Side-chain changes in a minibinder against an LprI-like protein

The target is a lysozyme inhibitor LprI-like N-terminal domain-containing protein from Pseudomonadota, and the sequence used may be just one domain of it. The site is mostly helical, with a hydrophobic surface beside several acidic residues.

Target sequence: MSFMRTSLLSLSLAFVLNSPSQAAEEPTEEQVVIIAKCVDEKGGGYPAMACFGEAMEQCIGSHYQNSHMIFCAVQEYMVWDQRLNTAYAEIMKHASTNVKASLKNAQRNWIKFRDDTCSANALIYEGGSNAPLAMSVCMGDQTAVRSLQLQQFLVEAGPH

Starting binder, 82 residues: MDYLKELKELAEVLDRWIAEAEDPLNTLIKVKVVKRFALRIIAKAKEAGVDPETYKEMLEVLADFLRKVEDFEERVKEDQKK

All structures and outcomes here are model predictions, so experiments could show different effects on binding.

The binder's second helix makes most of the contacts, running from target Tyr125 and Asn130, past Met69, to the acidic pair Glu54 and Glu57. Its first helix rests against target Tyr64. Each variant is made from, and compared with, the best design so far, which I call the baseline.

Val34Leu, in the second helix, is predicted to be neutral. Both side chains lie against target Tyr64, and the extra carbon finds no new partner. The baseline keeps valine.

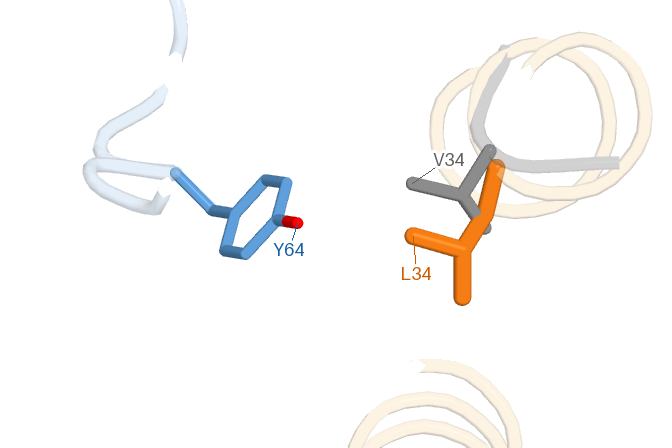
Val34Leu beside target Tyr64, with the old side chain in gray, the new one in orange and target residues in blue. In every panel, a dashed line is a polar contact in that particular model; only those that persist from model to model count as bonds in the text.

Leu10Asp + Ile29Leu is predicted to impair binding and is dropped. In the first helix, a leucine that grazes target Tyr64 becomes a carboxylate near target Glu57. Binder Leu29 keeps the isoleucine's partners, while binder Val34 and Arg40 lose their contacts with target Tyr64 and Ala50, respectively. Charge repulsion is a plausible cause, but neither change is tested alone.

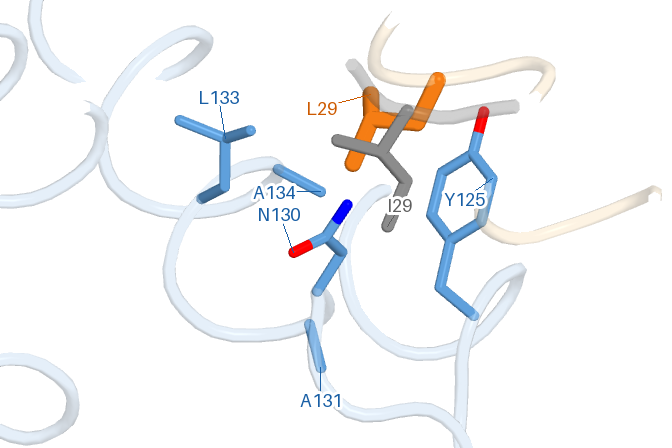
Ile29Leu among target Tyr125, Asn130, Leu133 and Ala134.

With Leu25Phe + Lys32Ile, both in the second helix, the modelled interface deteriorates. The phenylalanine stays on target Tyr125 and also reaches Ile124, while binder position 32 only brushes that tyrosine with either side chain. These contacts do not explain the decline, and neither change is kept.

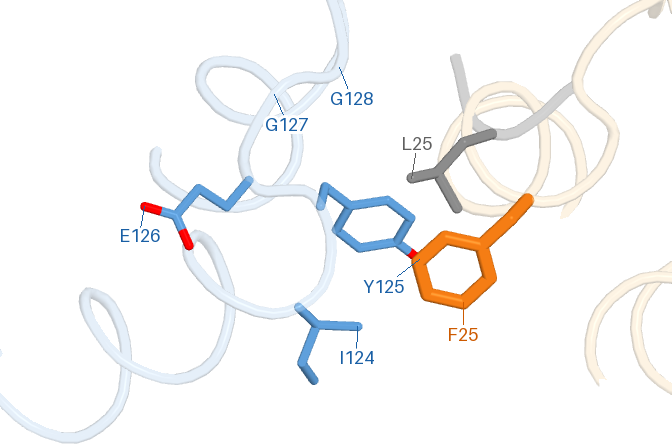
Leu25Phe near target Ile124 and Tyr125.

The predicted effect of Arg40Tyr is strongly negative. Binder Arg40 forms salt bridges with target Glu54 and Glu57 and hydrogen bonds to the backbone of Ala50 and Phe52. With tyrosine, the model cannot place the binder reliably. A neutral ring presumably cannot replace a charged group that donates several hydrogen bonds, so arginine stays.

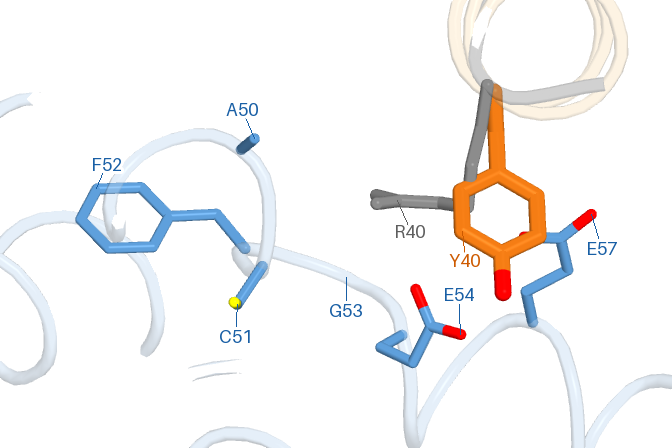
Arg40Tyr, laid onto the baseline pose, near target Ala50, Phe52, Glu54 and Glu57.

Ile29Trp + Arg40Asn is far less likely to bind, by the model, and is discarded. No dependable binding position emerges. Tryptophan may crowd the isoleucine's place among target Tyr125, Leu133 and Ala134, and the short, neutral asparagine cannot form the arginine's salt bridges. Either change could be responsible.

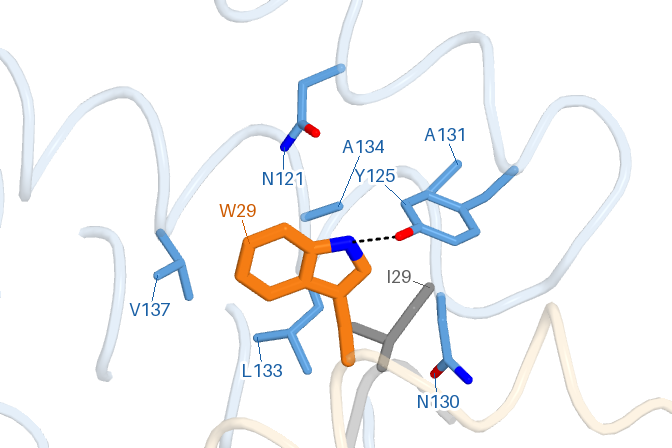
Ile29Trp with target Tyr125, Asn130, Leu133, Ala134 and Val137.

Lys30Trp is predicted to be highly deleterious. The second-helix lysine lies along target Met69 and hydrogen bonds to Asn66 and the Tyr64 backbone, whereas the variant's placement is too uncertain to read. A slender chain with a polar tip probably fits here better than a rigid indole, and the baseline retains it.

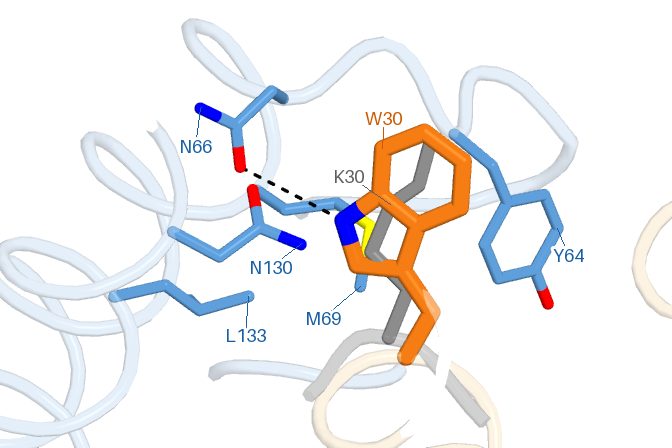
Lys30Trp near target Tyr64, Asn66 and Met69.

Leu25Lys + Val33Lys is predicted to impair binding severely and is not kept. The original side chains cover target Tyr125 and Met69, respectively, and the variant has no trustworthy docked structure. Burying a charge at binder position 33 could be costly, although this pair does not isolate that effect.

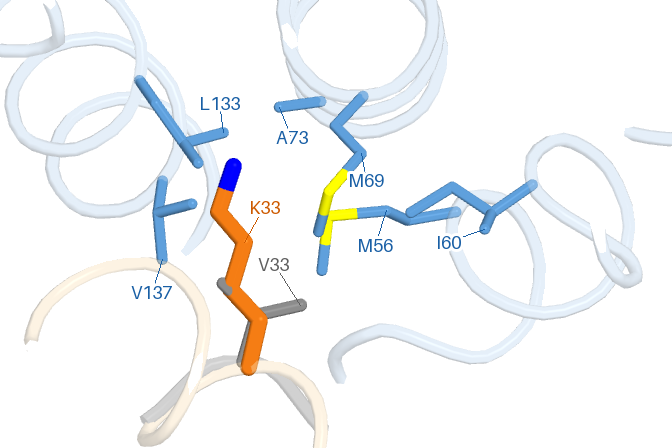
Val33Lys, overlaid on the baseline pose, among target Met56, Met69, Leu133 and Val137.

Lys30Tyr makes the design less likely to bind, by the model. The complex is again uncertain, so there is no telling what replaces the lysine's contacts with target Asn66 and Met69. The result suggests that aromatic rings suit this position poorly, and lysine remains.

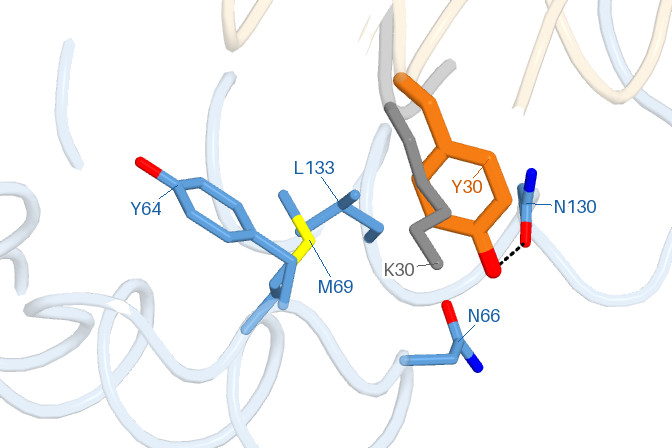
Lys30Tyr beside target Tyr64, Asn66 and Met69.

Ile29Val is predicted to improve binding and becomes the baseline. Though one carbon smaller, valine still touches target Tyr125, Asn130, Leu133 and Ala134. Binder Asn26 gains a hydrogen bond to the target Tyr125 backbone and binder Leu10 settles against target Tyr64, while binder Lys30 loses its bond to target Asn66. The smaller side chain may let the helix seat more comfortably.

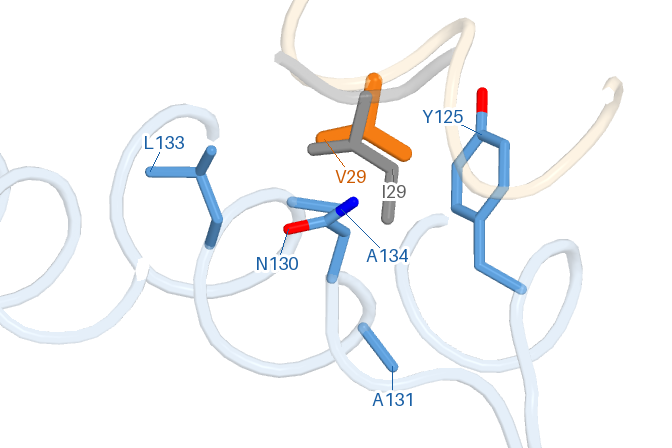
Ile29Val among target Tyr125, Asn130, Leu133 and Ala134.

For Val13Glu + Lys30Tyr, the predicted effect is strongly negative, and the baseline stands. The tyrosine keeps the lysine's contact with target Met69 and hydrogen bonds to Asn66 and Asn130, but binder Trp17 loses its hold on that methionine. In the first helix, glutamate replaces valine against target Tyr64, where its charge may be poorly solvated. Added hydrogen bonds do not guarantee a better design.

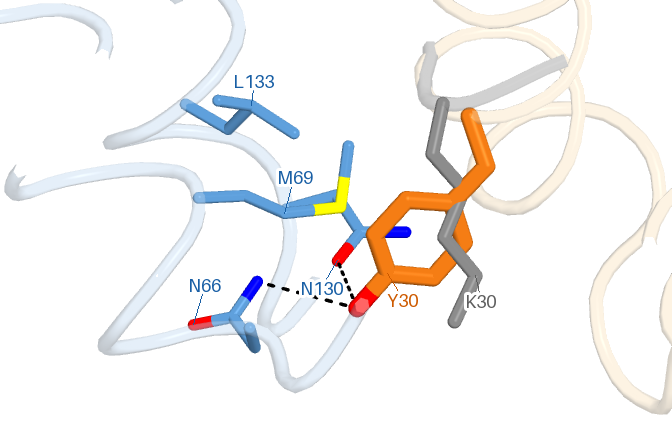
Lys30Tyr with target Asn66, Met69, Asn130 and Leu133.

Leu25Lys + Asn26Asp leaves predicted binding about the same and is not adopted. The lysine still lies on target Tyr125 and adds a hydrogen bond to the Ile124 backbone. The aspartate preserves bonding to target Ser129 and Asn130 but loses the bond to the Tyr125 backbone. Tolerance of Leu25Lys here points toward Val33Lys as the trouble in the earlier pair.

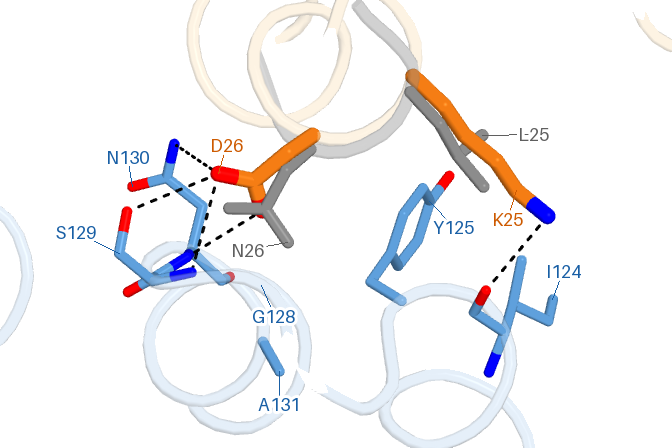
Leu25Lys + Asn26Asp beside target Ile124, Tyr125, Ser129 and Asn130.

With Trp17Phe, in the first helix, the modelled interface improves, and the change is carried forward. The smaller ring stays on target Tyr64 but gives up Met69, and binder Arg40 loses its salt bridge to target Glu54. Since only losses appear, the contacts do not account for the gain.

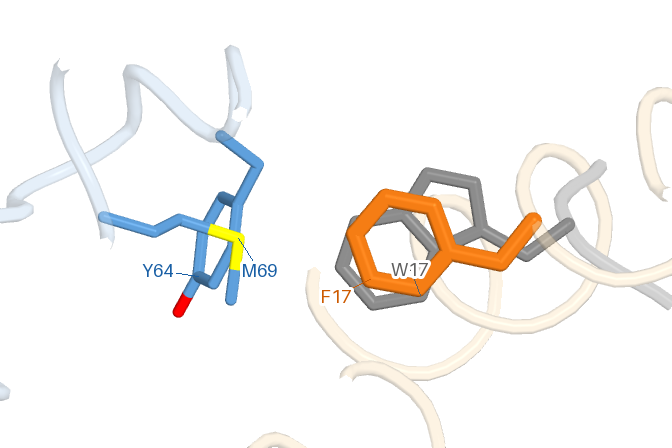
Trp17Phe next to target Tyr64 and Met69.

Lys44His, late in the second helix, is predicted to be deleterious and is set aside. In this baseline the lysine sits loosely near target Glu54 and Glu57. Histidine hydrogen bonds to target Glu54, while binder Asn26 loses its bond to the target Tyr125 backbone. A full positive charge near these acids may be worth more than a bond from a mostly neutral ring.

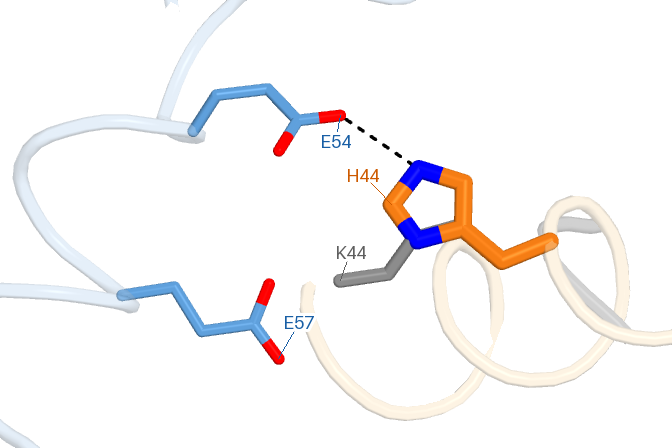
Lys44His near target Glu54 and Glu57.

Val29Phe is predicted to impair binding, so valine stays. The ring reaches target Val137 but leaves Asn130, and binder Val33 comes away from target Met56. Together with Ile29Val, this suggests that extra bulk here disturbs the neighbouring packing.

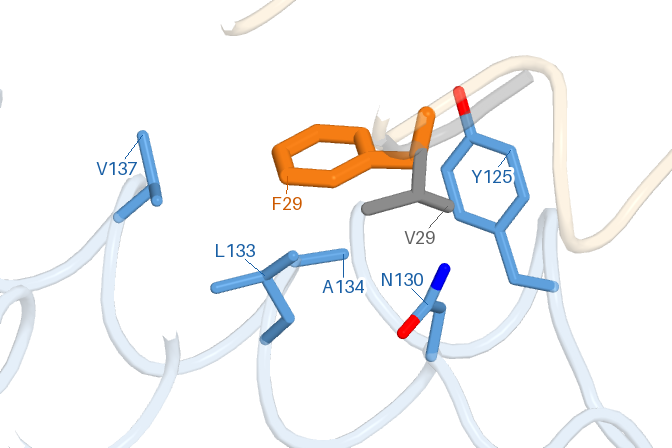
Val29Phe among target Tyr125, Asn130, Leu133, Ala134 and Val137.

The modelled interface deteriorates sharply with Phe17Trp + Lys44Tyr, and both changes are dropped. Tryptophan regains target Met69, and tyrosine both touches and hydrogen bonds to target Glu54. However, the pair undoes a favorable change and removes a positive charge near the target's acids, so both may contribute.

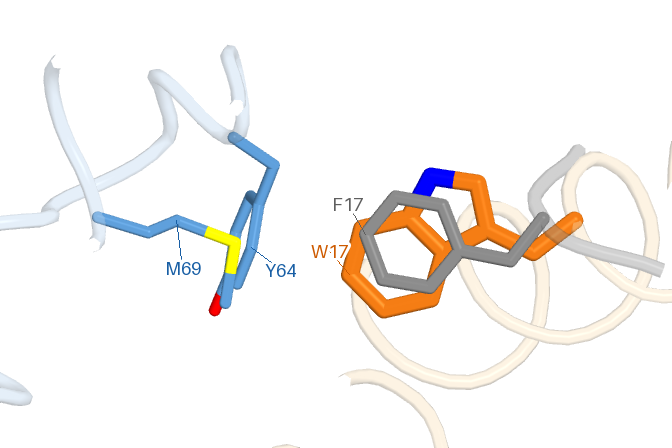
Phe17Trp beside target Tyr64 and Met69.

Val13Leu has a negative predicted effect and is not retained. Either side chain rests on target Tyr64, so the contacts offer no clear reason. Leucine may simply be too long for the space.

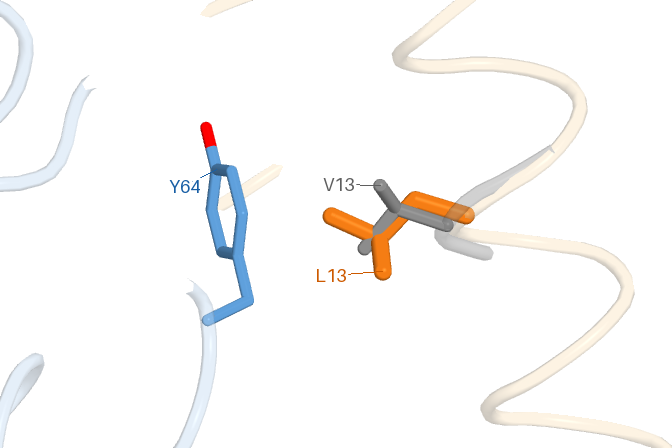
Val13Leu against target Tyr64.

Glu6His + Ile41Thr is predicted to be beneficial and joins the baseline. Binder Glu6, in the first helix, has no stable target contact, whereas histidine hydrogen bonds to target Glu57. Binder position 41 only skims that glutamate before and after, and binder Arg40 gains a bond to the target Gly53 backbone. Removing a negative charge near an acidic patch makes chemical sense, but the two changes cannot be credited separately.

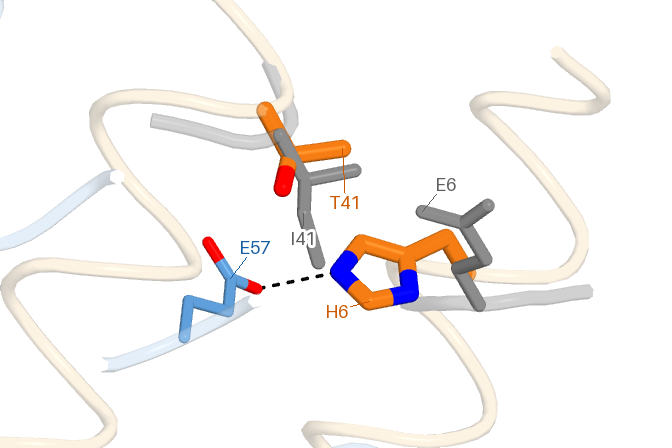
Glu6His + Ile41Thr around target Glu57.

Phe17Met + Val33Ile is about as likely to bind as the baseline, by the model, and is not taken up. Binder Phe17, which in this baseline touches both target Tyr64 and Met69, gives way to a methionine that touches only the tyrosine. Isoleucine adds target Leu133 and Val137 to the valine's contacts with Met56 and Met69. The gains and losses may cancel, or each may matter little.

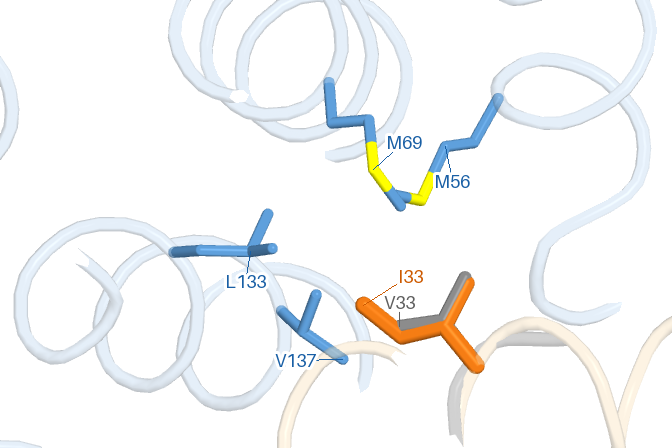
Val33Ile among target Met56, Met69, Leu133 and Val137.

The best design overall carries Glu6His + Trp17Phe + Ile29Val + Ile41Thr. It is far more likely to bind than the start, by the model, and its interface is predicted with confidence.

Final binder: MDYLKHLKELAEVLDRFIAEAEDPLNTLVKVKVVKRFALRTIAKAKEAGVDPETYKEMLEVLADFLRKVEDFEERVKEDQKK

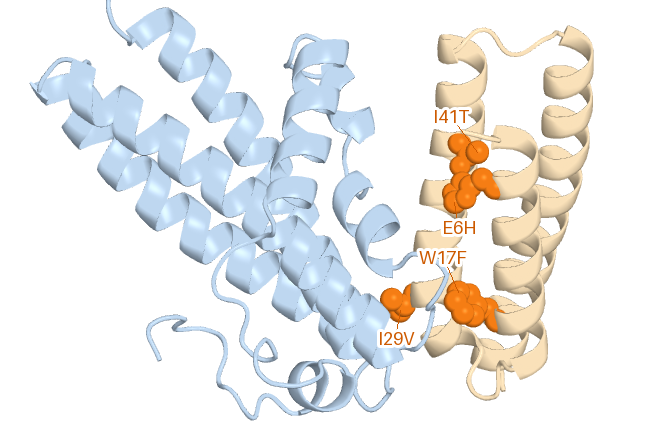
The whole final complex, with the target in pale blue, the binder in pale orange and the side chains that differ from the start as orange spheres.

Against this target, the predictions favor a hydrophobic centre of modestly sized side chains. Binder Val29 fits among target Tyr125, Leu133 and Ala134, binder Val33 and Phe37 cover the surface around target Met56, and binder Val13, Phe17 and Val34 surround target Tyr64. Valine is preferred at binder positions 13 and 29, and phenylalanine over tryptophan at 17, while 34 also accepts leucine.

Around that centre, they favor polar anchors: binder Asn26 bonding around target Asn130, binder Lys30 at target Asn66, and binder Arg40, Lys44 and His6 facing target Glu54 and Glu57. Salt bridges from binder Arg36 and Glu47 to target Asp141 and Lys42 are also modelled, though untested by any variant. In the binder, the predictions argue against aromatic rings at 29 and 30 and against giving up the positive charge at 40 or 44. Less certainly, since the evidence comes from paired changes, they also disfavor acids at 10 and 13 and lysine at 33.